# Fitting a minibinder to a Pseudomonas N-acetyltransferase domain

The target was an N-acetyltransferase domain-containing protein from the Pseudomonas syringae group. Its site posed a mixed chemical problem: a 64-residue binder had to cover a largely nonpolar helical surface while accommodating the charged side chains and exposed backbone around it. All structures and binding outcomes here were computed, not measured.

Target sequence: MDNENTEVNLEYKIDSALLVNLDKYRFRKSFDCGLPVISKYYHDNLKRALVSENVSCIGACSESAELIGFCTLTFSELDKARVKTFLPEGNIMPVVKVIKLAMLGVDVEYQGLGIGRALLMTAFQRVFKVHGEIPVKGIFLDAAPNAVGFYKALGFQELDEPDEHGSTPMFLHIKYVKAAVQAAAMGSSK

Starting binder sequence: MLTLKQYRKLRGGDPEEAKKIYREILKMALALFYANKKVKKGGSKKVDEEAEEIIEEQEKEEKQ

Backbone model:
């Protein structure tokens, strides 16, 4: 609680090449992002998923080289019926290729510093780059109840009511991902 | 970094909705910028304030 405003001593960096640099970082044994599924994934699954190249991962790393935040991206598919109203008119394939933002978590001691925002922008940049090589229609995610507002503020659209586990499926069309990346391109400006 | 005016043109749709989304994009961009520069920075509140200042300055310049 009180540490949210002592940011002068809590430095971090974003590493978009986490797998290449994995030997330079330590997994934080106390990692807890406040969401049990994501915290458990961090401890039990993340390293293996990275090493096996089953997910694309972006890391946030502390000054002491601890992995204190992360997000994962994977290819996924949606039936056209689920997303048709959010796609421009035209020839729509029956199965829509998307990138799923499967996990996003920041350790509670490092929350309030913008790390989640930095991870998400980096994820948008990656989706934009992937789209340039193999087209995808957008970003799909299942939002926890307390995250729906955050994604809605970025323009994600709810696809359906929350499922039986309370998660809300949400989608952002690739044209808006592109627009966000282009708008955010921080050049050499002072 | 696109200005709000440029972003509205790029994104299309409702201008007020575009402004709300642009503000959140600015916050994400600033957060990433400071993360990668290892410069002194405040928490999320300072990034929020900076994003508002940038938008206010852009709107002021647009009137000139």
């Amino acid at each position: 609680m009180d540490n949210e405003n002592t940011e002068v001593n809590l430095e971090y960096k974003i590493d978009s090449a986490l797998l290449v640099n994995l030997d330079k970082y330590r997994f934080r044994k106390s990692f807890d992002c406040g969401l049990p599924v994501i915290s458990k994934y961090y401890h039990d699954n993340l390293k293996r998923a990275l090493v096996s190249e089953n997910v694309s991962c972006i890391g946030a790393c502390s000054e002491s080289a601890e992995l204190i935040g992360f997000c994962t991206l994977t290819f996924s598919e949606l039936d056209k019926a689920r997303v048709k109203t959010f796609l421009p008119e035209g020839n729509i394939m029956p199965v829509v290729k998307v990138i799923k933002l499967a996990m996003l978590g920041v350790d509670v001691e490092y929350q309030g510093l913008g790390i989640g925002r930095a991870l998400l922008m980096t994820a948008f940049q990656r989706v934009f780059k992937v789209h340039g090589e193999i087209p995808v229609k957008g970003i799909f995610l299942d939002a926890a109840p307390n995250a729906v507002g955050f994604y809605k503020a970025l323009g994600f659209q709810e696809l359906d009511e929350p499922d039986e586990h309370g998660s809300t499926p949400m989608f952002l069309h690739i044209k808006y991902v592109k627009a966000a990346v282009q708008a955010a391109a921080m050049g050499s400006s002072k | 970094m696109l200005t709000l005016k440029q972003y509205r043109k790029l994104r299309g749709g409702d201008p007020e909705e575009a402004k709300k989304i642009y503000r959140e994009i600015l916050k994400m961009a600033l957060a990433l910028f400071y993360a990668n520069k290892k410069v002194k920075k405040g928490g999320s509140k300072k990034v929020d304030e900076e994003a508002e200042e940038i938008i206010e300055e852009q709107e002021k310049e647009e009137k000139q």

In the starting model, the binder's N-terminus and helix 1 lay along the target's helix from Tyr176 to Ala184. Helix 2 crossed the middle of the site, with Met28 against target Arg117, Leu120, Met121, Phe124 and Leu154. A loop then led to helix 3, where Asp48 formed a salt bridge with target Arg117. All substitutions were made in the binder, each mutant starting from the running best.

## Helix 2 and the adjoining loop

The A35V + G42A mutant was expected to bind the target less avidly than the starting design. In the loop, Val35 extended alanine's contact with target Tyr12 to Lys13, while position 42 in helix 3 made no steady contact either way. Farther off, binder Met1, Tyr7 and Leu10 lost some packing on the target's Gln182 to Ala184. The local contacts did not explain the decline, and the starting design was kept.

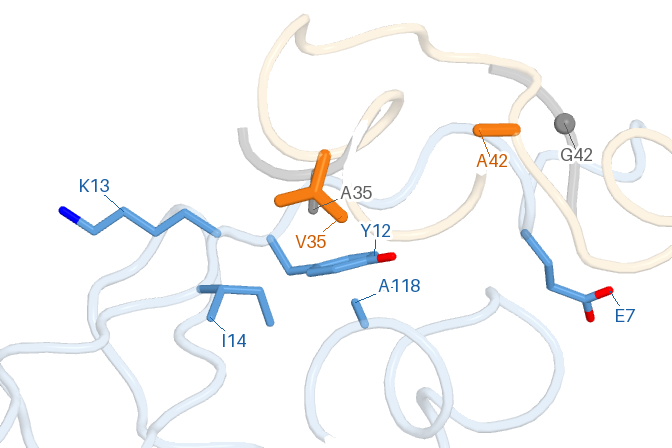
A35V + G42A near target Tyr12, Lys13 and Ile14, with old side chains in gray, new ones in orange and target residues in blue. Only one of the repeated predictions is pictured each time, with dashes for its possible hydrogen bonds; the text goes by what most predictions agree on, which may be fewer bonds.

I21S + N36G likely favored complex formation. In helix 2, Ile21 had packed on target Leu154 and Gly155; the smaller serine kept Leu154 and gained a backbone hydrogen bond with Ala153. Asn36 had only grazed target Ile14, whereas Gly36 hydrogen-bonded to the backbone of Tyr12. Binder Val39 also paired with the backbone of target Leu10, and binder Lys38 formed a salt bridge with target Glu63. Less bulk and a more flexible loop may have let the backbones meet. This mutant became the running best.

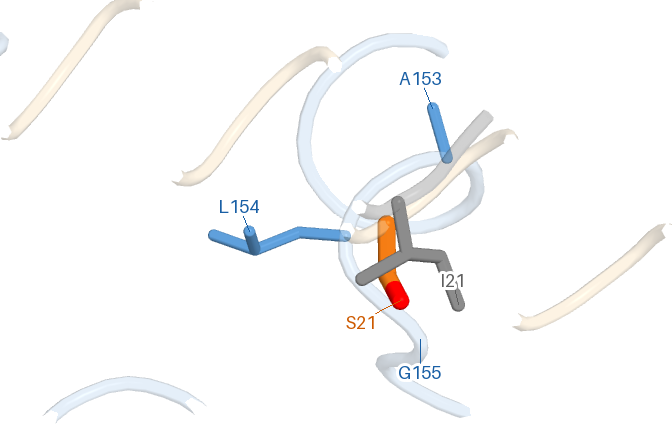
I21S beside target Ala153, Leu154 and Gly155.

Our model estimated that I25S + L30Y + A31G + I54V greatly diminished binding. Gly31 kept a hydrogen bond to target Tyr12 but lost alanine's packing on Gly114, Arg117 and Ala118. Ser25 still touched target Ala180, and positions 30 and 54 made no steady contact. Removing nonpolar surface from helix 2 plausibly loosened the fit, although no substitution was isolated. The mutant was dropped.

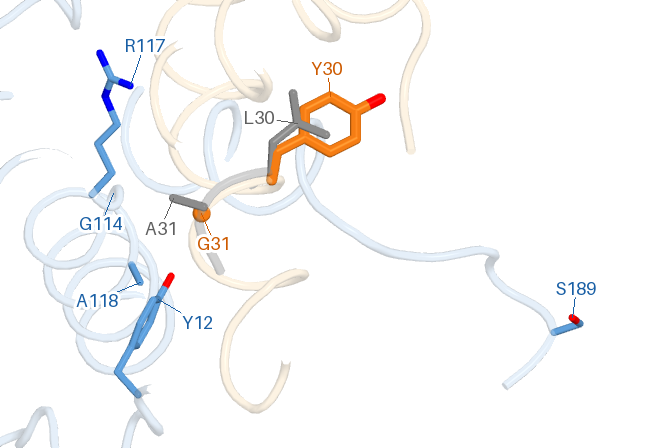
A31G + L30Y with target Tyr12, Gly114, Arg117 and Ala118.

For the binder in complex with the target, K27R + L32M was predicted to be roughly affinity-neutral. Arg27, like the lysine, held a positive charge close to target Arg117. Met32 kept leucine's packing on target Ala118 and Met121 but lost Ile14. Both substitutions largely conserved the chemistry, and neither was carried forward.

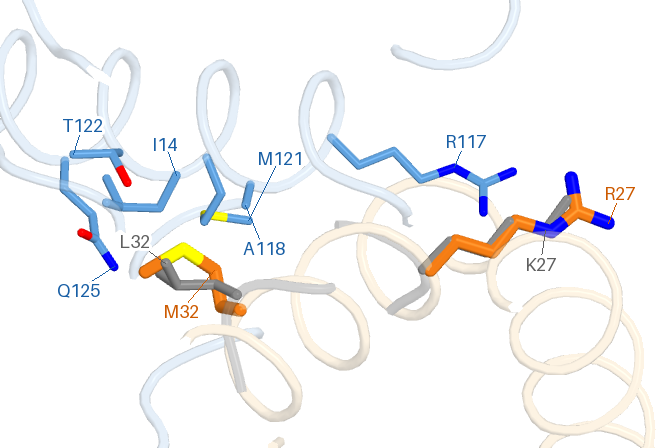
L32M + K27R near target Ile14, Arg117, Ala118 and Met121.

With mutant A35V + S44T, predicted target binding was enhanced. Val35 reached target Lys13 and Ile14 as well as Tyr12, while binder Leu32 lost Ile14. In helix 3, Thr44 kept the backbone hydrogen bond with target Gly112 and exchanged serine's hydrogen bond to Arg117 for packing on Leu113 and Arg117. Since A35V had also appeared in a poorer mutant, the gain may have come from threonine's extra methyl group or from the remodelled loop around the valine. Both substitutions entered the running best.

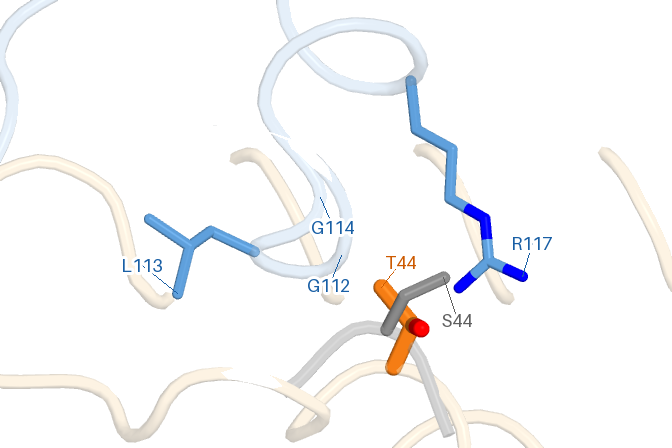
S44T against target Gly112, Leu113, Gly114 and Arg117.

The L32F + F33W mutant was expected to bind less avidly than the running best. Trp33 packed on target Met186, which phenylalanine had only brushed. However, Phe32 kept only target Met121, and both it and binder Ala31 lost Ala118. The larger rings may have eased helix 2 away from the target, and the pair was set aside.

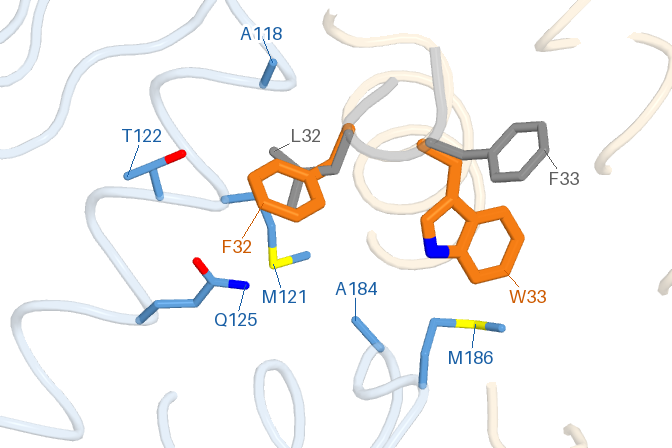
L32F + F33W near target Ala118, Met121 and Met186.

## Helix 1, the central helix and the loop lysines

Y7I + L10I + K38N + K40D likely disfavored complex formation strongly. In helix 1, Ile7 gave up most of tyrosine's packing on target Ala179 and Ala183, and position 10 shifted from target Ala179 to Tyr176. In the loop, Lys38 and Lys40 had formed salt bridges with target Glu63 and Glu7, which neither a neutral amide nor an acid could preserve. Either region could have contributed, and the running best was unchanged.

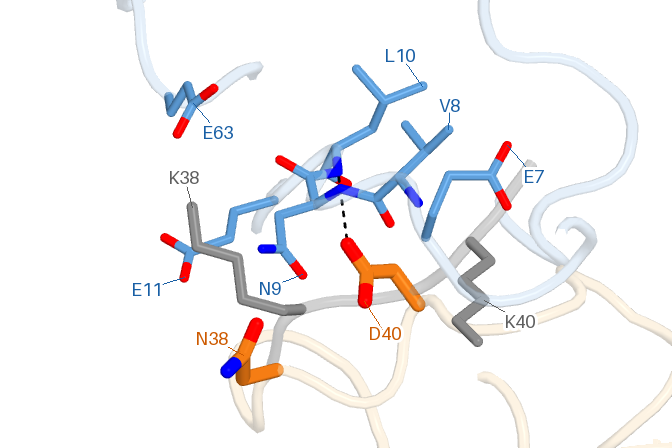
K40D + K38N near target Glu7, Asn9, Glu11 and Glu63.

Our model estimated that R11D + I25L sharply diminished binding. Asp11 kept arginine's contact with target Tyr176 and added a hydrogen bond, while Leu25 touched target Ala179 as well as Ala180. Yet binder Met1 lost target Ala183 and Ala184, and binder Leu2 lost its backbone hydrogen bond with Ala183. The new contacts may have come at the cost of displacing the N-terminus. The mutant was discarded.

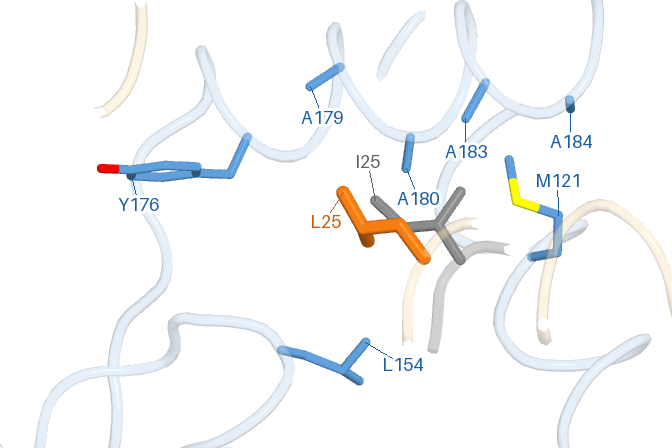
I25L among target Tyr176, Ala179, Ala180 and Ala183.

Y7W + I25V + A29T + K38D was predicted to be a strongly affinity-reducing change. Trp7 kept target Ala179 but traded Ala183 for Ala180, and binder Leu2 again lost its backbone hydrogen bond. Val25 and Thr29 retained their contacts with target Ala180 and Ala184, respectively. Asp38 lost the packing on target Asn9 and the salt bridge with Glu63, as expected for an acid facing an acid. None of these was kept.

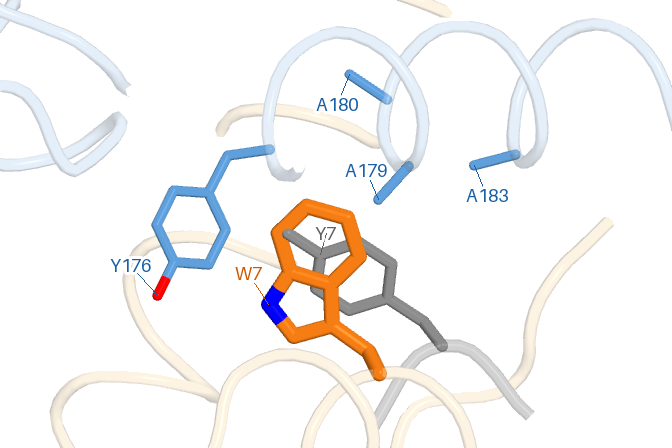
Y7W beside target Tyr176, Ala179, Ala180 and Ala183.

With mutant M28D + K38F, predicted target binding was greatly diminished. The complex could not be modelled reliably, so the new contacts were unknown. Met28 had nestled among target Arg117, Leu120, Met121 and Leu154, a mostly nonpolar setting where a carboxylate would probably be costly to bury. Phe38 also removed the charge that had paired with target Glu63. The running best stood.

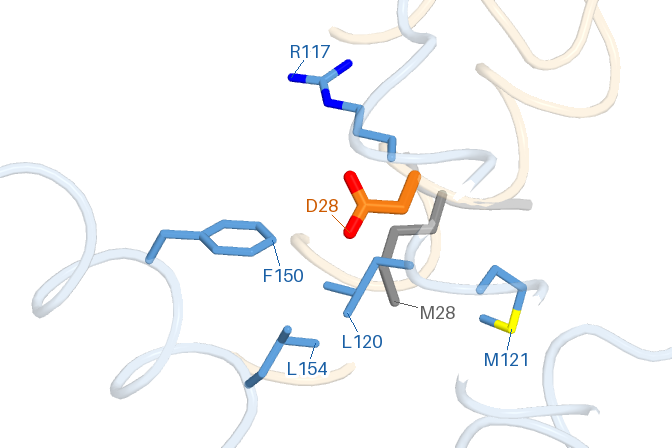
M28D laid onto the earlier design's pose, among target Arg117, Leu120, Met121 and Leu154.

The I25V + K40S + G42A + A51V mutant was expected to bind more avidly than the running best. Val25 still packed on target Ala180, and position 51 in helix 3 made no steady contact. Ser40 gave up the salt bridge with target Glu7, and Ala42 lost a backbone hydrogen bond with target Gly112. Binder Val39 gained packing on target Tyr12, but the contacts did not readily explain the improvement, and I25V and G42A had each appeared in a poorer mutant. The whole set was carried forward.

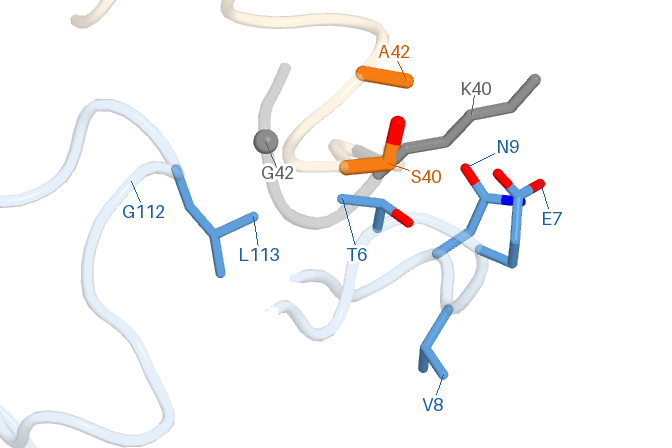
K40S + G42A near target Glu7, Val8, Asn9, Gly112 and Leu113.

## The ends of helix 2 and the N-terminus

R11Y + A31V + V35Q + K37Y likely disfavored complex formation by a wide margin. Tyr11 kept target Tyr176 but lost Ala179. Val31 retained alanine's packing and added a backbone hydrogen bond to target Tyr12. Gln35 lost target Lys13 while hydrogen-bonding to the backbone of Ile14, and position 37 remained peripheral. Binder Thr44 lost its packing on target Gly112, perhaps because the added bulk shifted the binder. The mutant was dropped.

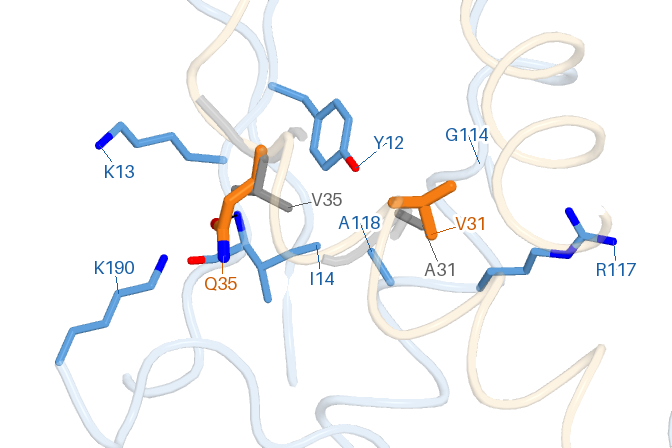
A31V + V35Q near target Tyr12, Lys13, Ile14, Gly114, Arg117 and Ala118.

Our model estimated that S21N + L32A diminished binding substantially. Asn21 hydrogen-bonded to the backbone of target Lys152 and Ala153 but no longer packed on Leu154. Ala32 kept target Met121 and lost Ala118. Together with the phenylalanine mutant, this suggested that position 32 suited a medium-sized nonpolar side chain. Neither substitution was retained.

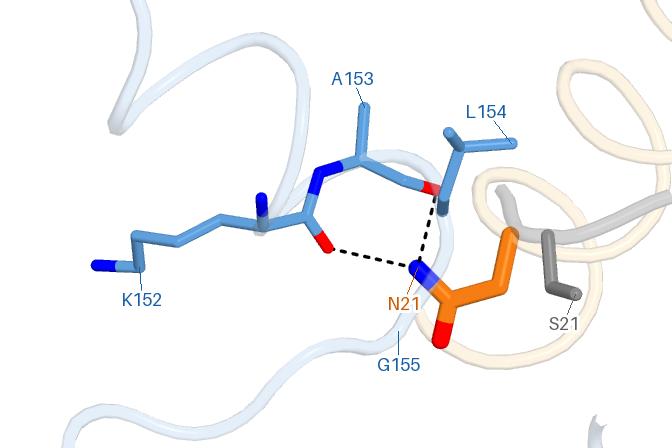
S21N beside target Lys152, Ala153, Leu154 and Gly155.

The L2Y + E24Q variant was predicted to reduce affinity markedly. Tyr2 still touched target Ala183 but lost leucine's backbone hydrogen bond there and its packing on Met186. In helix 2, Gln24 kept target Leu154 and exchanged Phe150 for Ala153. The ring may have kept the N-terminus from lying close, though the lost charge at position 24 could also have mattered. The running best was kept.

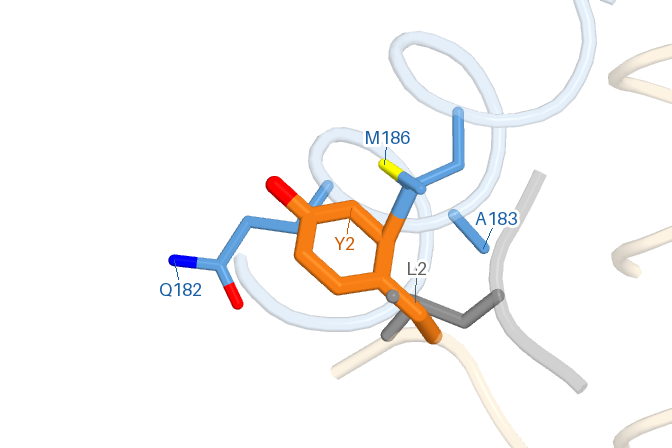
L2Y near target Gln182, Ala183 and Met186.

With mutant L2Y + R11D + E24D + K38I, predicted target binding was severely diminished, and no dependable binding geometry emerged. The substitutions replaced residues that had contacted target Ala183 and Met186 (Leu2), Tyr176 and Ala179 (Arg11), Phe150 and Leu154 (Glu24), and Glu63 (Lys38). Disturbing such widely spaced supports together may have left too little to position the binder. The mutant was discarded.

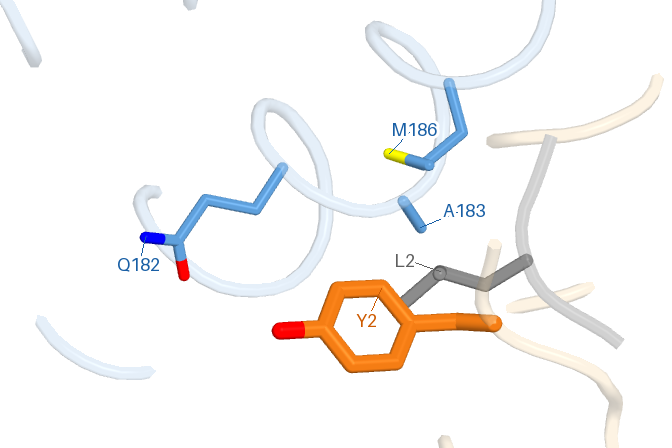
L2Y laid onto the earlier design's pose, near target Gln182, Ala183 and Met186.

## Around the target's Tyr12 and Leu113

The L10R + K38F + V39L + A42M mutant was expected to bind far less avidly than the running best. Its placement on the target was uncertain. Arg10 put a charge where leucine had packed on target Ala179, and Phe38 could not form the salt bridge to target Glu63. Leu39 enlarged a residue that had fitted against target Tyr12 and Leu113, while position 42 had made no steady contact. The causes could not be separated, and nothing was carried forward.

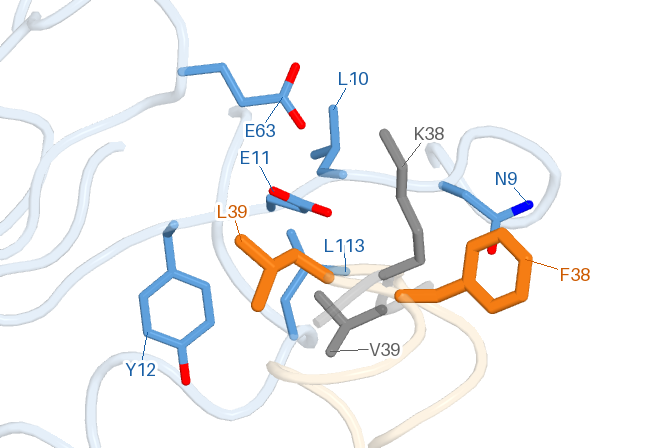
V39L + K38F laid onto the earlier design's pose, near target Asn9, Leu10, Tyr12, Glu63 and Leu113.

A31Q + D48E likely disfavored complex formation strongly. Glu48 preserved the salt bridge with target Arg117. Gln31 hydrogen-bonded to the backbone of target Leu113 and still touched Gly114, but lost Arg117 and Ala118. A long polar side chain probably fitted poorly where alanine's methyl group had sufficed. The pair was set aside.

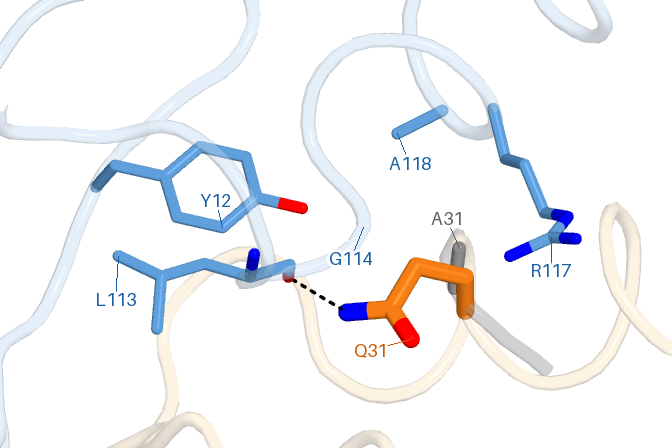
A31Q near target Leu113, Gly114, Arg117 and Ala118.

Our model estimated that V35F + G36Y + V39M + K45N drastically diminished binding. No trustworthy complex was obtained. Val35 had packed on target Tyr12, Lys13 and Ile14, while Gly36 and Val39 had paired with the backbone of target Tyr12 and Leu10; Lys45 had made no steady contact. Larger side chains plausibly obstructed the loop's close approach, and the mutant was dropped.

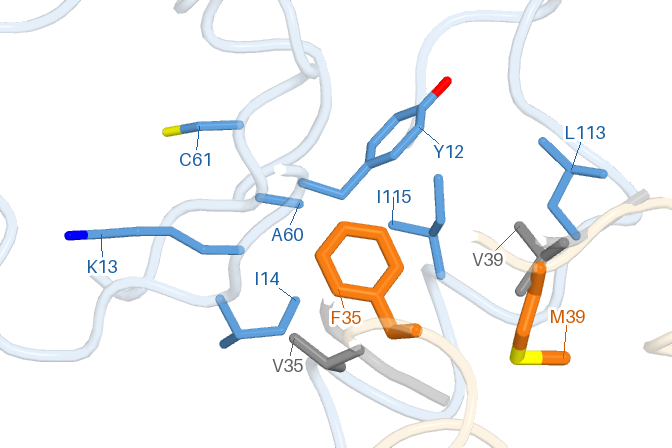
V35F + V39M near target Tyr12, Lys13, Ile14 and Leu113.

## What the target asked of a binder

The best design overall carried I21S + I25V + A35V + N36G + K40S + G42A + S44T + A51V. It was predicted to bind far better than the starting design, with a confidently modelled interface.

Final binder sequence: MLTLKQYRKLRGGDPEEAKKSYREVLKMALALFYVGKKVSKAGTKKVDEEVEEIIEEQEKEEKQ

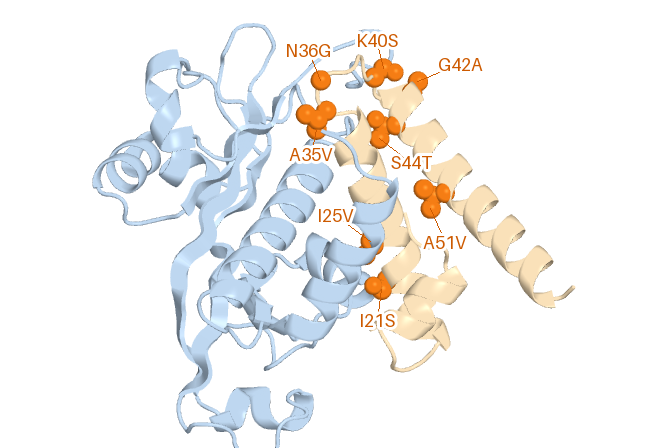
The final complex, with the target in pale blue, the binder in pale orange and side chains that differ from the start as orange spheres.

Because substitutions always came in groups, preferences at single positions remained inferences. At the center, the predictions favored a nonpolar face on helix 2: Met28 against target Leu120, Met121, Phe124 and Leu154, a small Ala31 against Gly114 and Ala118, and leucine or methionine at position 32. Binder Ser21 and Glu24 lined the edge at target Leu154. Along the target's Tyr176 to Met186, the favored arrangement used binder Leu2, Tyr7, Leu10 and Arg11, with compact Val25 and Ala29 alongside.

In the loop, the predictions favored Val35, Gly36 and Val39, compact residues that lay close to the target's Leu10 to Ile14 and paired with its backbone. They also favored binder Thr44 against target Gly112 and Leu113, and retained binder Lys38 opposite target Glu63 and Asp48 opposite target Arg117. The salt bridge from binder Lys40 was dispensable.

The predictions argued against a charge at binder position 28, resizing position 31, a ring or an alanine at 32, losing the positive charge at 38, crowding the loop, and changes that pulled the N-terminus off target Ala183. An added hydrogen bond was no guarantee of better predicted binding, especially when packing was lost with it.